User: The target is YfaE, a class I ribonucleotide reductase maintenance protein from an unclassified Pseudoalteromonas.

Target sequence: MINIITSSKQHHSVKSKGTILESLEQGSVIHKSQCRAGICGYCKCKLKSGSVAYVTEPLGFMSSGEILPCISIANGNIEIES

Starting antibody Fv, with heavy (HC) and light (LC) chains each numbered sequentially: VH: QVQLQQSRAELARPGASVKMSCKASGYGSIKHAIQWVKQRPGQALEWIGYIIILVGYSKNNQKFKDKATLTADKSSSTAYMQLSSLTSDDSAVYYCARQYKLNYYWGQGTTLTVSS VL: DIVLTQSPAILSVTPGDSVSLSCRASQSISNHLHWYQQRSHESPRLLITYATKSISGIPSRFSGNGSGTDFTLNINSVETEDFGMYFCQQVYTHSWTFGGGTKLEIK

Folding the sequences together gives this model.
């Protein structure tokens, strides 16, 4: 399960299937995206709890605690801020 | 340092199955995709798919959907590829590879020979 | 799927010549294009990463340029050890694609 907290403090949960971005889309949770390949960084968000794995190397600069949903896979249950 | 150690060469009969391994070591090895690539003699490289050892998530090239099965063992940091229903077209060198930062690291290859 | 088309298929040159190898992608892949050398019976050797970036231990005579769909590997003053196969690779879509290769051979 991927648990999402929006900036307005709304809570959503989606099944983890594929990348985090794909999981959000399959659960009808709108999330920003552009390149979908880990290049532009537009999809980045905060990982509040849990850990992720990557399908390709994240090469852009990210602050501590940030992830790229378009190239990451949830490791079990995670929580993100969207 | 990133290192990928592949299993020894295989000789098999048509119709059989073979399972080869890629033991990964170095920073982040179980969290990043381990790629599998086929190369028949004198031919281009073909991407088979990848697996992430930590989560068991894999994606196959559609061409290899029914040929190659990717699995992993987290405790040994090892990725596996099983090839089924072997034919002479499966005779090739098979590589595993992974990205770390800007670089790509390749195993030494496992040669499979399928012969009557 | 993204297709990579390499040209020419074969380059016959004399040591000391300078050459350019082409790789064209069927859609934009930004700078997510890598170049490899492969000698007979060896694993691929990474020469250039992300279209233009050098790899430690690779001679400076190898350079890359391009972005989007058109990419070039340049070899200034080919040496005898440079003969072999050259492949381009894309990684833009979480799946890998390789070009068909260019064989660099002695004239």
């Amino acid at each position: 399960m991927i648990n999402i907290i929006t900036s307005s403090k709304q809570h959503h949960s989606v099944k983890s299937k594929g990348t985090i971005l794909e999981s959000l889309e399959q659960g009808s949770v709108i999330h920003k995206s552009q390149c979908r390949a880990g290049i532009c960084g537009y999809c980045k968000c905060k990982l509040k709890s849990g850990s992720v794995a990557y399908v390709t190397e994240p090469l852009g600069f990210m602050s501590s605690g940030e992830i790229l949903p378009c190239i990451s896979i949830a490791n079990g249950n995670i929580e993100i801020e969207s | 340092q990133v290192q990928l150690q592949q299993s020894r060469a295989e000789l098999a009969r048509p119709g059989a199955s073979v399972k080869m391994s890629c033991k990964a070591s170095g920073y982040g090895s179980i969290k990043h995709a381990i790629q599998w690539v086929k190369q028949r003699p004198g031919q281009a490289l073909e991407w088979i798919g990848y697996i992430i050892i930590l989560v068991g998530y894999s994606k196959n090239n559609q061409k290899f959907k029914d040929k190659a099965t990717l699995t992993a063992d987290k405790s040994s940091s090892t990725a596996y590829m099983q090839l089924s229903s072997l034919t002479s077209d499966d005779s090739a060198v098979y590589y595993c590879a992974r990205q770390y930062k800007l670089n790509y690291y390749w195993g030494q290859g496992t040669t499979l020979t399928v012969s009557s | 799927d993204i297709v990579l088309t390499q040209s020419p298929a074969i380059l016959s040159v004399t040591p000391g010549d300078s050459v350019s190898l082409s790789c064209r992608a069927s859609q934009s892949i930004s700078n997510h294009l890598h170049w490899y050398q492969q000698r007979s019976h060896e694993s691929p050797r990474l020469l250039i990463t992300y279209a233009t970036k050098s790899i430690s231990g690779i001679p400076s005579r190898f350079s890359g340029n391009g972005s989007g769909t058109d990419f070039t590997l340049n070899i200034n003053s080919v040496e005898t050890e440079d003969f072999g196969m050259y492949f381009c690779q894309q990684v833009y879509t979480h799946s890998w694609t390789f070009g068909g290769g260019t064989k660099l051979e002695i004239k």

Expert: All structures and binding outcomes here are predictions, with no measured affinities behind them.

User: The first step is HC Y50->H/HC Y57->N. What happens?

Expert: HC Y50 rests against target V55, and HC Y57 against target G18 and I73. The double swap is predicted to impair binding severely. No reliable pose emerges, so its contacts are unknown. Smaller polar side chains may cover this hydrophobic patch poorly, though neither swap can be singled out.

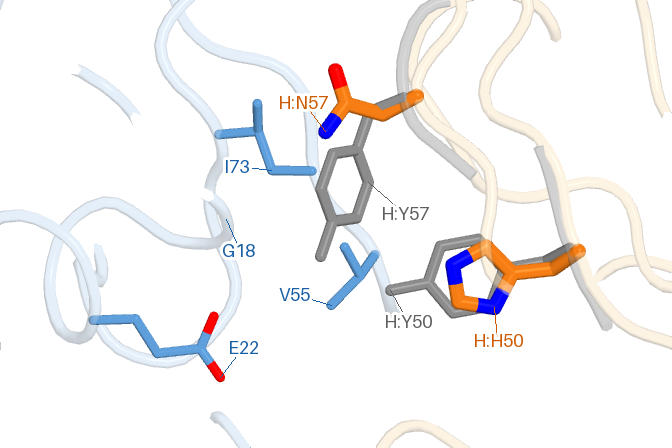
HC Y50->H/HC Y57->N near target G18, E22, V55 and I73, with old side chains gray, new ones orange and target residues blue. Only one of the repeated predictions is pictured each time, with dashes for its possible hydrogen bonds; a bond that most other predictions lack is treated as absent in the text.

User: What about HC A33->Y/HC K101->S?

Expert: HC A33 touches target V55 and hydrogen-bonds backbone to backbone with target Y54, while the HC K101 backbone bonds to target E57. This variant ranks far lower and has no dependable pose. A tyrosine may not fit where alanine sits so close to the target's strand.

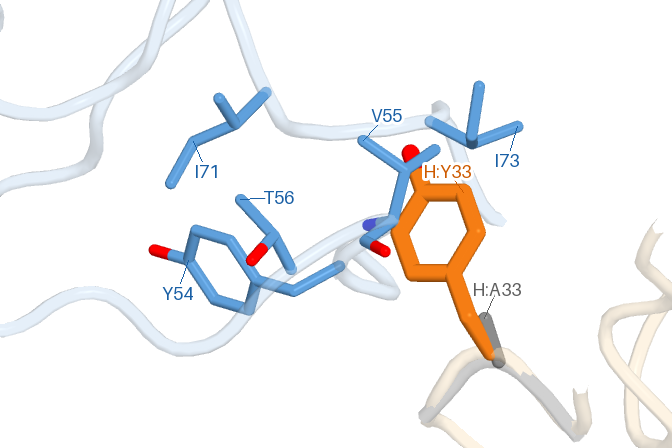
HC A33->Y laid onto the earlier pose, with target Y54, V55, T56, I71 and I73.

User: And HC A33->S/HC L54->V?

Expert: HC A33 meets target Y54 and V55, and HC L54 leans on target N75. Predicted binding is essentially unchanged, so the start remains the reference. Serine keeps alanine's contacts and adds a hydrogen bond to the target V55 backbone, and valine still reaches target N75. Packing on target A53 thins, perhaps offsetting any gain.

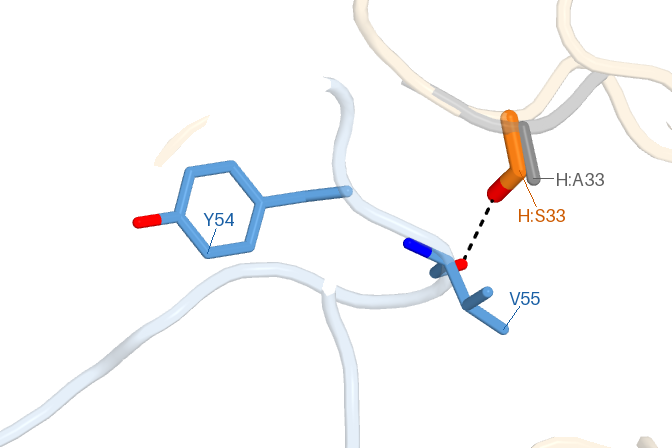
HC A33->S beside target Y54 and V55.

User: How does HC A33->I/HC I52->S fare?

Expert: Both original residues touch target V55; HC A33 also bonds to target Y54, and HC I52 covers target A53. The pair ranks lower. Isoleucine retains the target V55 contact but loses the backbone bond, and serine only grazes target A53 and I73. A branched side chain at HC 33 may push the backbones apart.

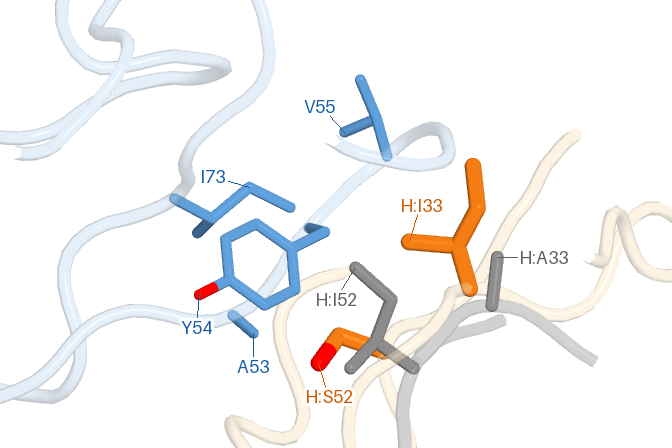
HC A33->I/HC I52->S with target A53, Y54, V55 and I73.

User: Next comes HC H32->V/HC Y100->R.

Expert: HC H32 hydrogen-bonds to target E57, which HC Y100 only brushes. Together the swaps are predicted to improve binding, and this becomes the reference. Valine gives up the hydrogen bond, but arginine, in CDR-H3, forms a salt bridge with target E57. Charge pairing is a plausible reason, although the swaps are not separated.

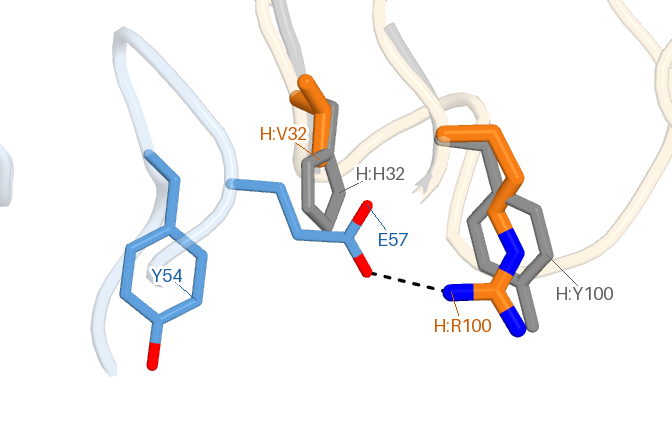
HC H32->V/HC Y100->R with target Y54 and E57.

User: What does HC Q99->R/HC K101->R do?

Expert: HC Q99 hydrogen-bonds to target T56 and the target E57 backbone, and the HC K101 backbone also bonds to target E57. The ranking holds steady, and the reference stays. HC R101 preserves its backbone bond, whereas HC R99 only skims target T56, E57 and L59. Added charge may compensate for glutamine's lost bonds.

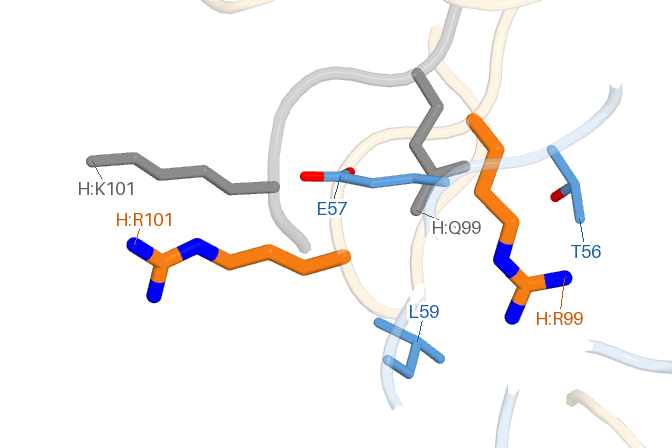
HC Q99->R/HC K101->R near target T56, E57 and L59.

User: Suppose the step is HC R100->H/LC Y92->F.

Expert: HC R100 makes the salt bridge to target E57, and LC Y92 has glancing contact with target C35 and A37. The result ranks level with the reference and is not kept. The bridge disappears, while phenylalanine settles against target A37 and I39, so a loss and a gain may cancel.

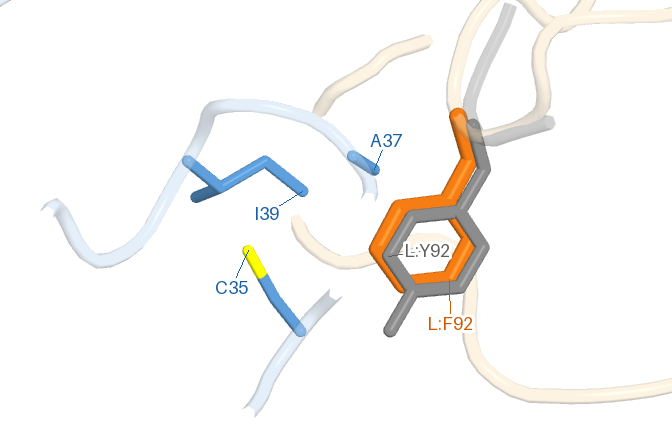
LC Y92->F with target C35, A37 and I39.

User: How about HC I52->S/LC Y50->F?

Expert: HC I52 lies on target A53 and V55, and LC Y50 on target L59. This pair ranks higher and is carried forward. Phenylalanine reaches target I39 as well as L59. Serine makes little contact, but HC L54 now meets target A53 and HC V55 meets target I73, while HC Q99 loses its bond to target T56. Repacking of CDR-H2 or the less polar ring could explain the gain. It also points to HC A33->I as the trouble in the earlier pairing.

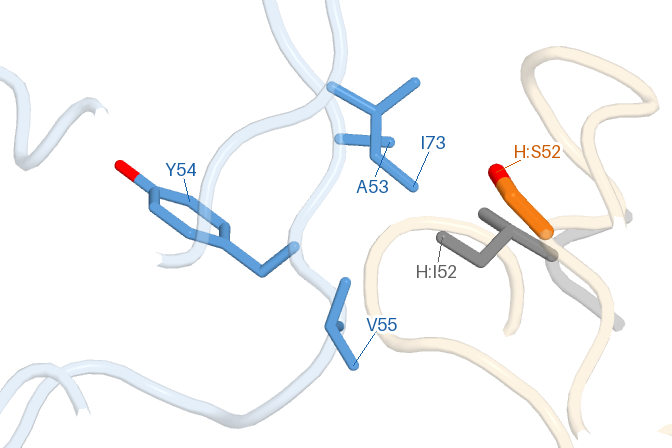
HC I52->S with target A53, Y54, V55 and I73.

User: What of HC Y50->R by itself?

Expert: The tyrosine sits against target V55. Replacing it is predicted to impair binding sharply. Arginine still touches that valine, and hydrogen bonds even appear elsewhere, so the contacts alone don't explain the drop. Placing a flexible, charged side chain on a hydrophobic spot may be costly.

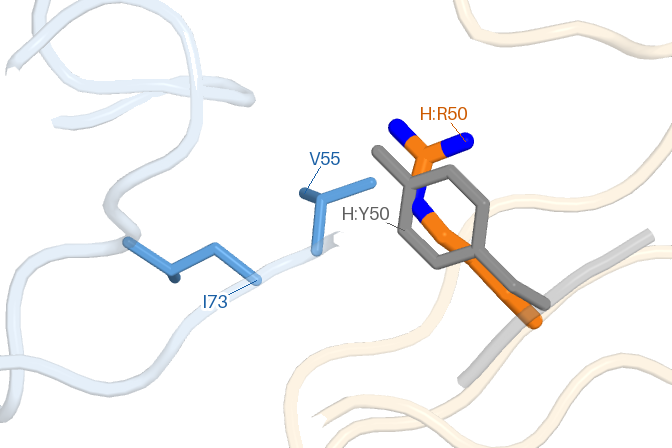
HC Y50->R near target V55 and I73.

User: And LC Y92->F alone?

Expert: In this reference, LC Y92 has no consistent contact with the target. The swap makes no real difference to the ranking and is dropped. Phenylalanine doesn't engage either, so its earlier packing seems to depend on the surrounding design.

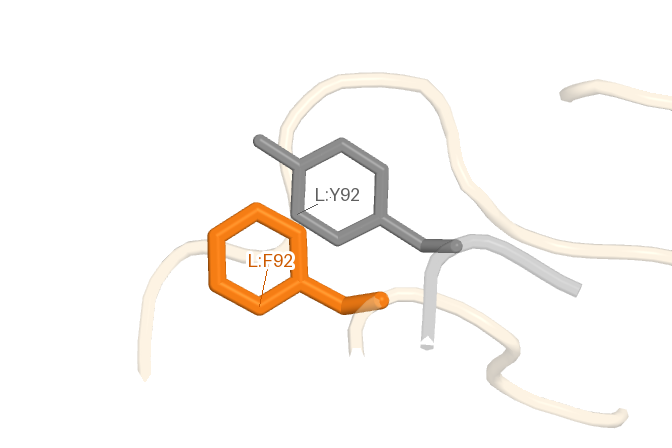
LC Y92->F, with no target residue near enough to draw.

User: Now take HC Y50->L.

Expert: This again replaces the ring on target V55. The variant ranks lower. Leucine scarcely reaches the valine, suggesting that hydrophobic character is not enough without tyrosine's length and flat face.

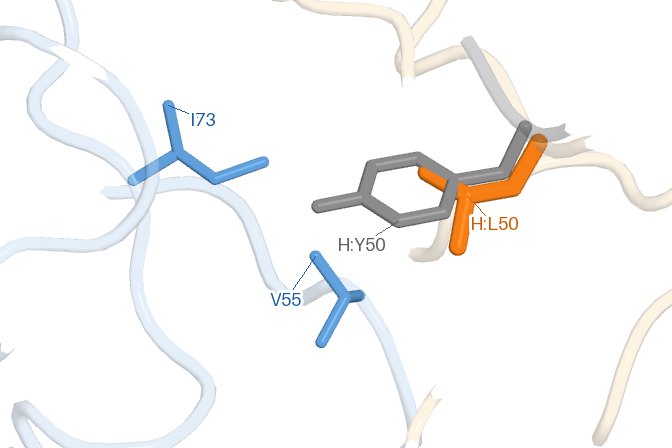
HC Y50->L near target V55 and I73.

User: What follows from HC V55->H/HC L102->S?

Expert: HC V55 contacts target I73 and N75, and HC L102 contacts target L59. The combination is predicted to impair binding greatly. Histidine hydrogen-bonds to target N75 and the target V52 backbone but leaves target I73. Serine makes no lasting contact, and LC F50 also lets go of target L59. The new polar bonds apparently don't repay the lost hydrophobic packing, though either swap could be responsible.

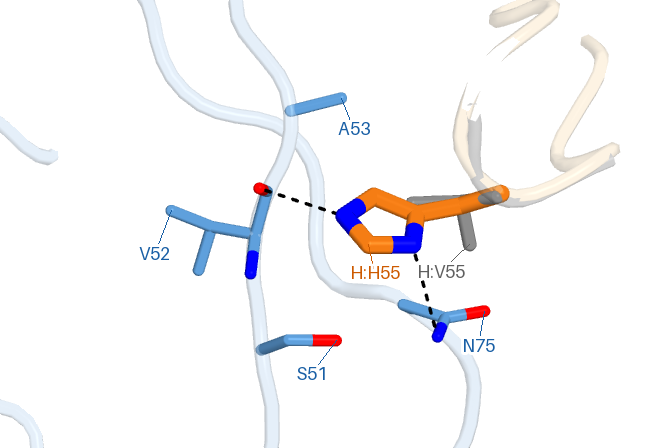
HC V55->H with target S51, V52, A53 and N75, the old binder laid onto the new pose.

User: Does HC K31->N change anything?

Expert: HC K31 shares a backbone hydrogen bond with target Y54. Predicted binding stays about the same, as does the reference. Asparagine keeps that bond, as expected for a contact that doesn't use the side chain.

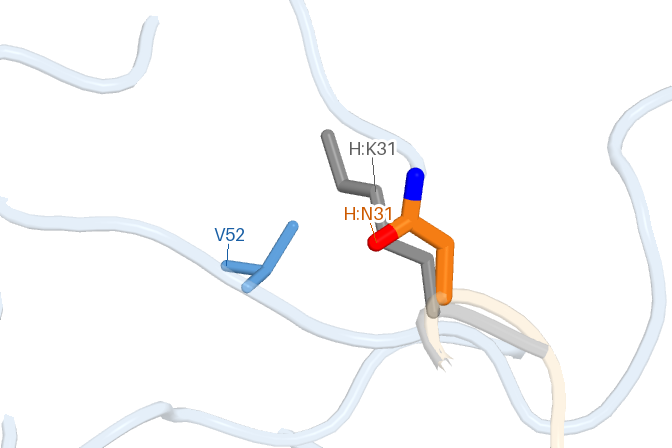
HC K31->N beside target V52.

User: And HC L102->K/LC F50->L?

Expert: Both old residues touch target L59, and LC F50 also touches target I39. The variant ranks alongside the reference without replacing it. Lysine only grazes target L59, and leucine holds just target I39. Close packing on target L59 therefore looks dispensable.

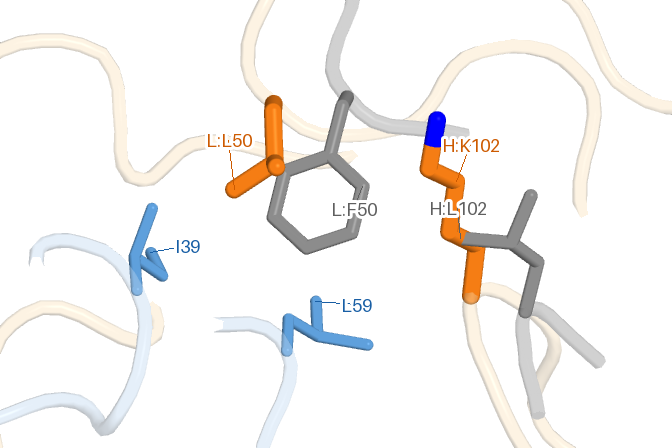
HC L102->K/LC F50->L with target I39 and L59.

User: What happens with HC Y50->A/LC F50->L?

Expert: HC Y50 covers target V55, while LC F50 spans target I39 and L59. This step ranks much lower. Alanine falls out of contact, and leucine again keeps only target I39. Since the LC swap was tolerated in the previous pair, the missing HC ring is the likelier cause.

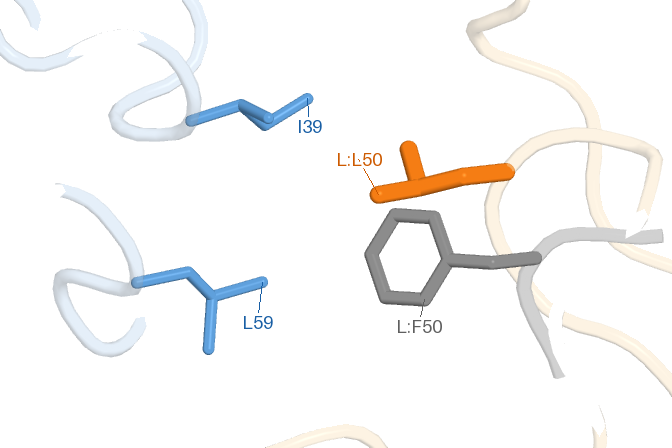
LC F50->L with target I39 and L59.

User: How does HC Y50->N compare?

Expert: The contact at stake is again with target V55. Asparagine is predicted to impair binding. Short and polar, it hardly meets the valine, which fits the idea that this position needs a large, uncharged surface.

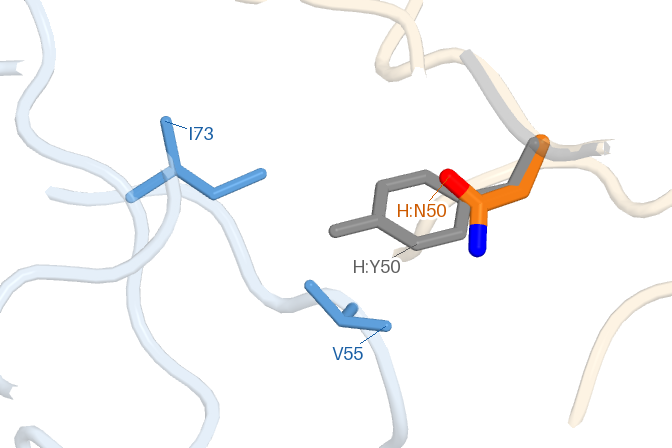
HC Y50->N near target V55 and I73.

User: What about HC Q99->R on its own?

Expert: HC Q99 now lies against target E57 and bonds to its backbone. The swap is predicted to improve binding and becomes the reference. Arginine rests on target E57 without that bond, probably helped by the opposite charge. Elsewhere, HC Y57 gains target K17 and a bond to the target G18 backbone, and LC H32 trades target I39 for a bond to the target C35 backbone. LC F50 leaves target L59. The earlier neutral result included HC K101->R and came when glutamine still had a bond to target T56 to lose, either of which might account for the difference.

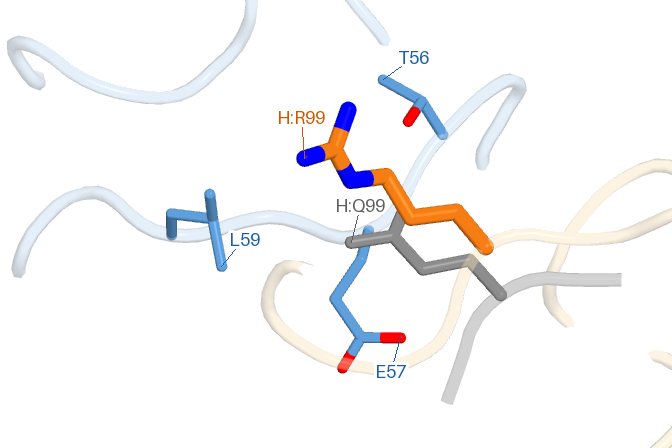
HC Q99->R with target T56, E57 and L59.

User: And HC A33->L/LC H94->Q?

Expert: HC A33 bonds to target Y54 and touches target V55. LC H94 nestles against target V55 and I71 and bonds to the target C70 backbone. The variant ranks far lower, with no trustworthy pose. Crowding at HC 33 would match the tyrosine and isoleucine results, but losing the histidine may matter too.

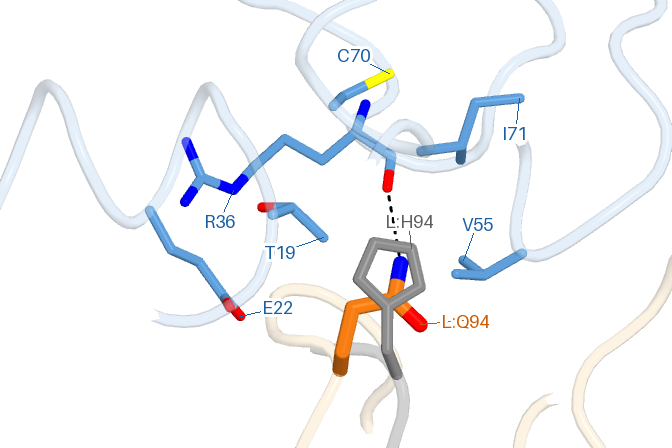
LC H94->Q with target T19, E22, R36, V55, C70 and I71.

User: Which design comes out best, and what does this target want?

Expert: The best carries HC H32->V/HC I52->S/HC Q99->R/HC Y100->R/LC Y50->F. It ranks far higher than the start, with a confidently modelled interface.

Its sequence: VH: QVQLQQSRAELARPGASVKMSCKASGYGSIKVAIQWVKQRPGQALEWIGYISILVGYSKNNQKFKDKATLTADKSSSTAYMQLSSLTSDDSAVYYCARRRKLNYYWGQGTTLTVSS VL: DIVLTQSPAILSVTPGDSVSLSCRASQSISNHLHWYQQRSHESPRLLITFATKSISGIPSRFSGNGSGTDFTLNINSVETEDFGMYFCQQVYTHSWTFGGGTKLEIK

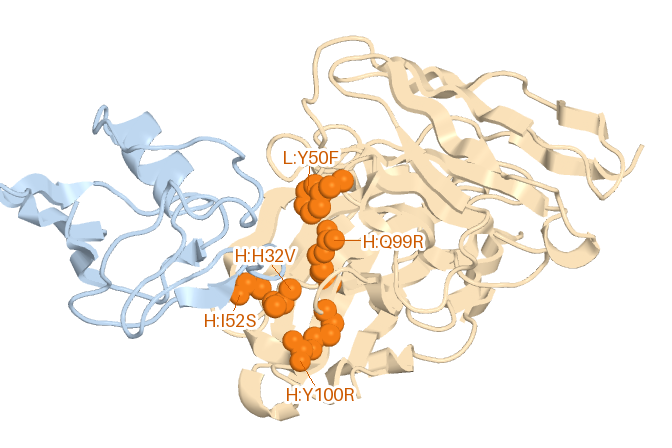
The final complex, with the target pale blue, the binder pale orange and side chains that differ from the start as orange spheres.

The predictions favor close packing around target V55 from HC A33, HC Y50 and LC H94, next to backbone bonds from HC K31 and HC A33 to target Y54. HC 50 does best with tyrosine, and HC 33 with something as small as alanine or serine. They also favor positive charge at target E57, where HC R98 and HC R100 form salt bridges and HC R99 lies alongside.

Around this core, HC V55 and HC Y57 cover target I73, LC H94 bonds to the target C70 backbone, and LC F50 rests on target A37 and I39. These appear to suit nonpolar or ring-shaped side chains, though they were only changed in pairs. There seems to be more freedom at HC 31, HC 54 and LC 92.

The predictions argue against bulk at HC 33, smaller or charged replacements for HC Y50, and exchanging the packing on target I73 for polar contacts.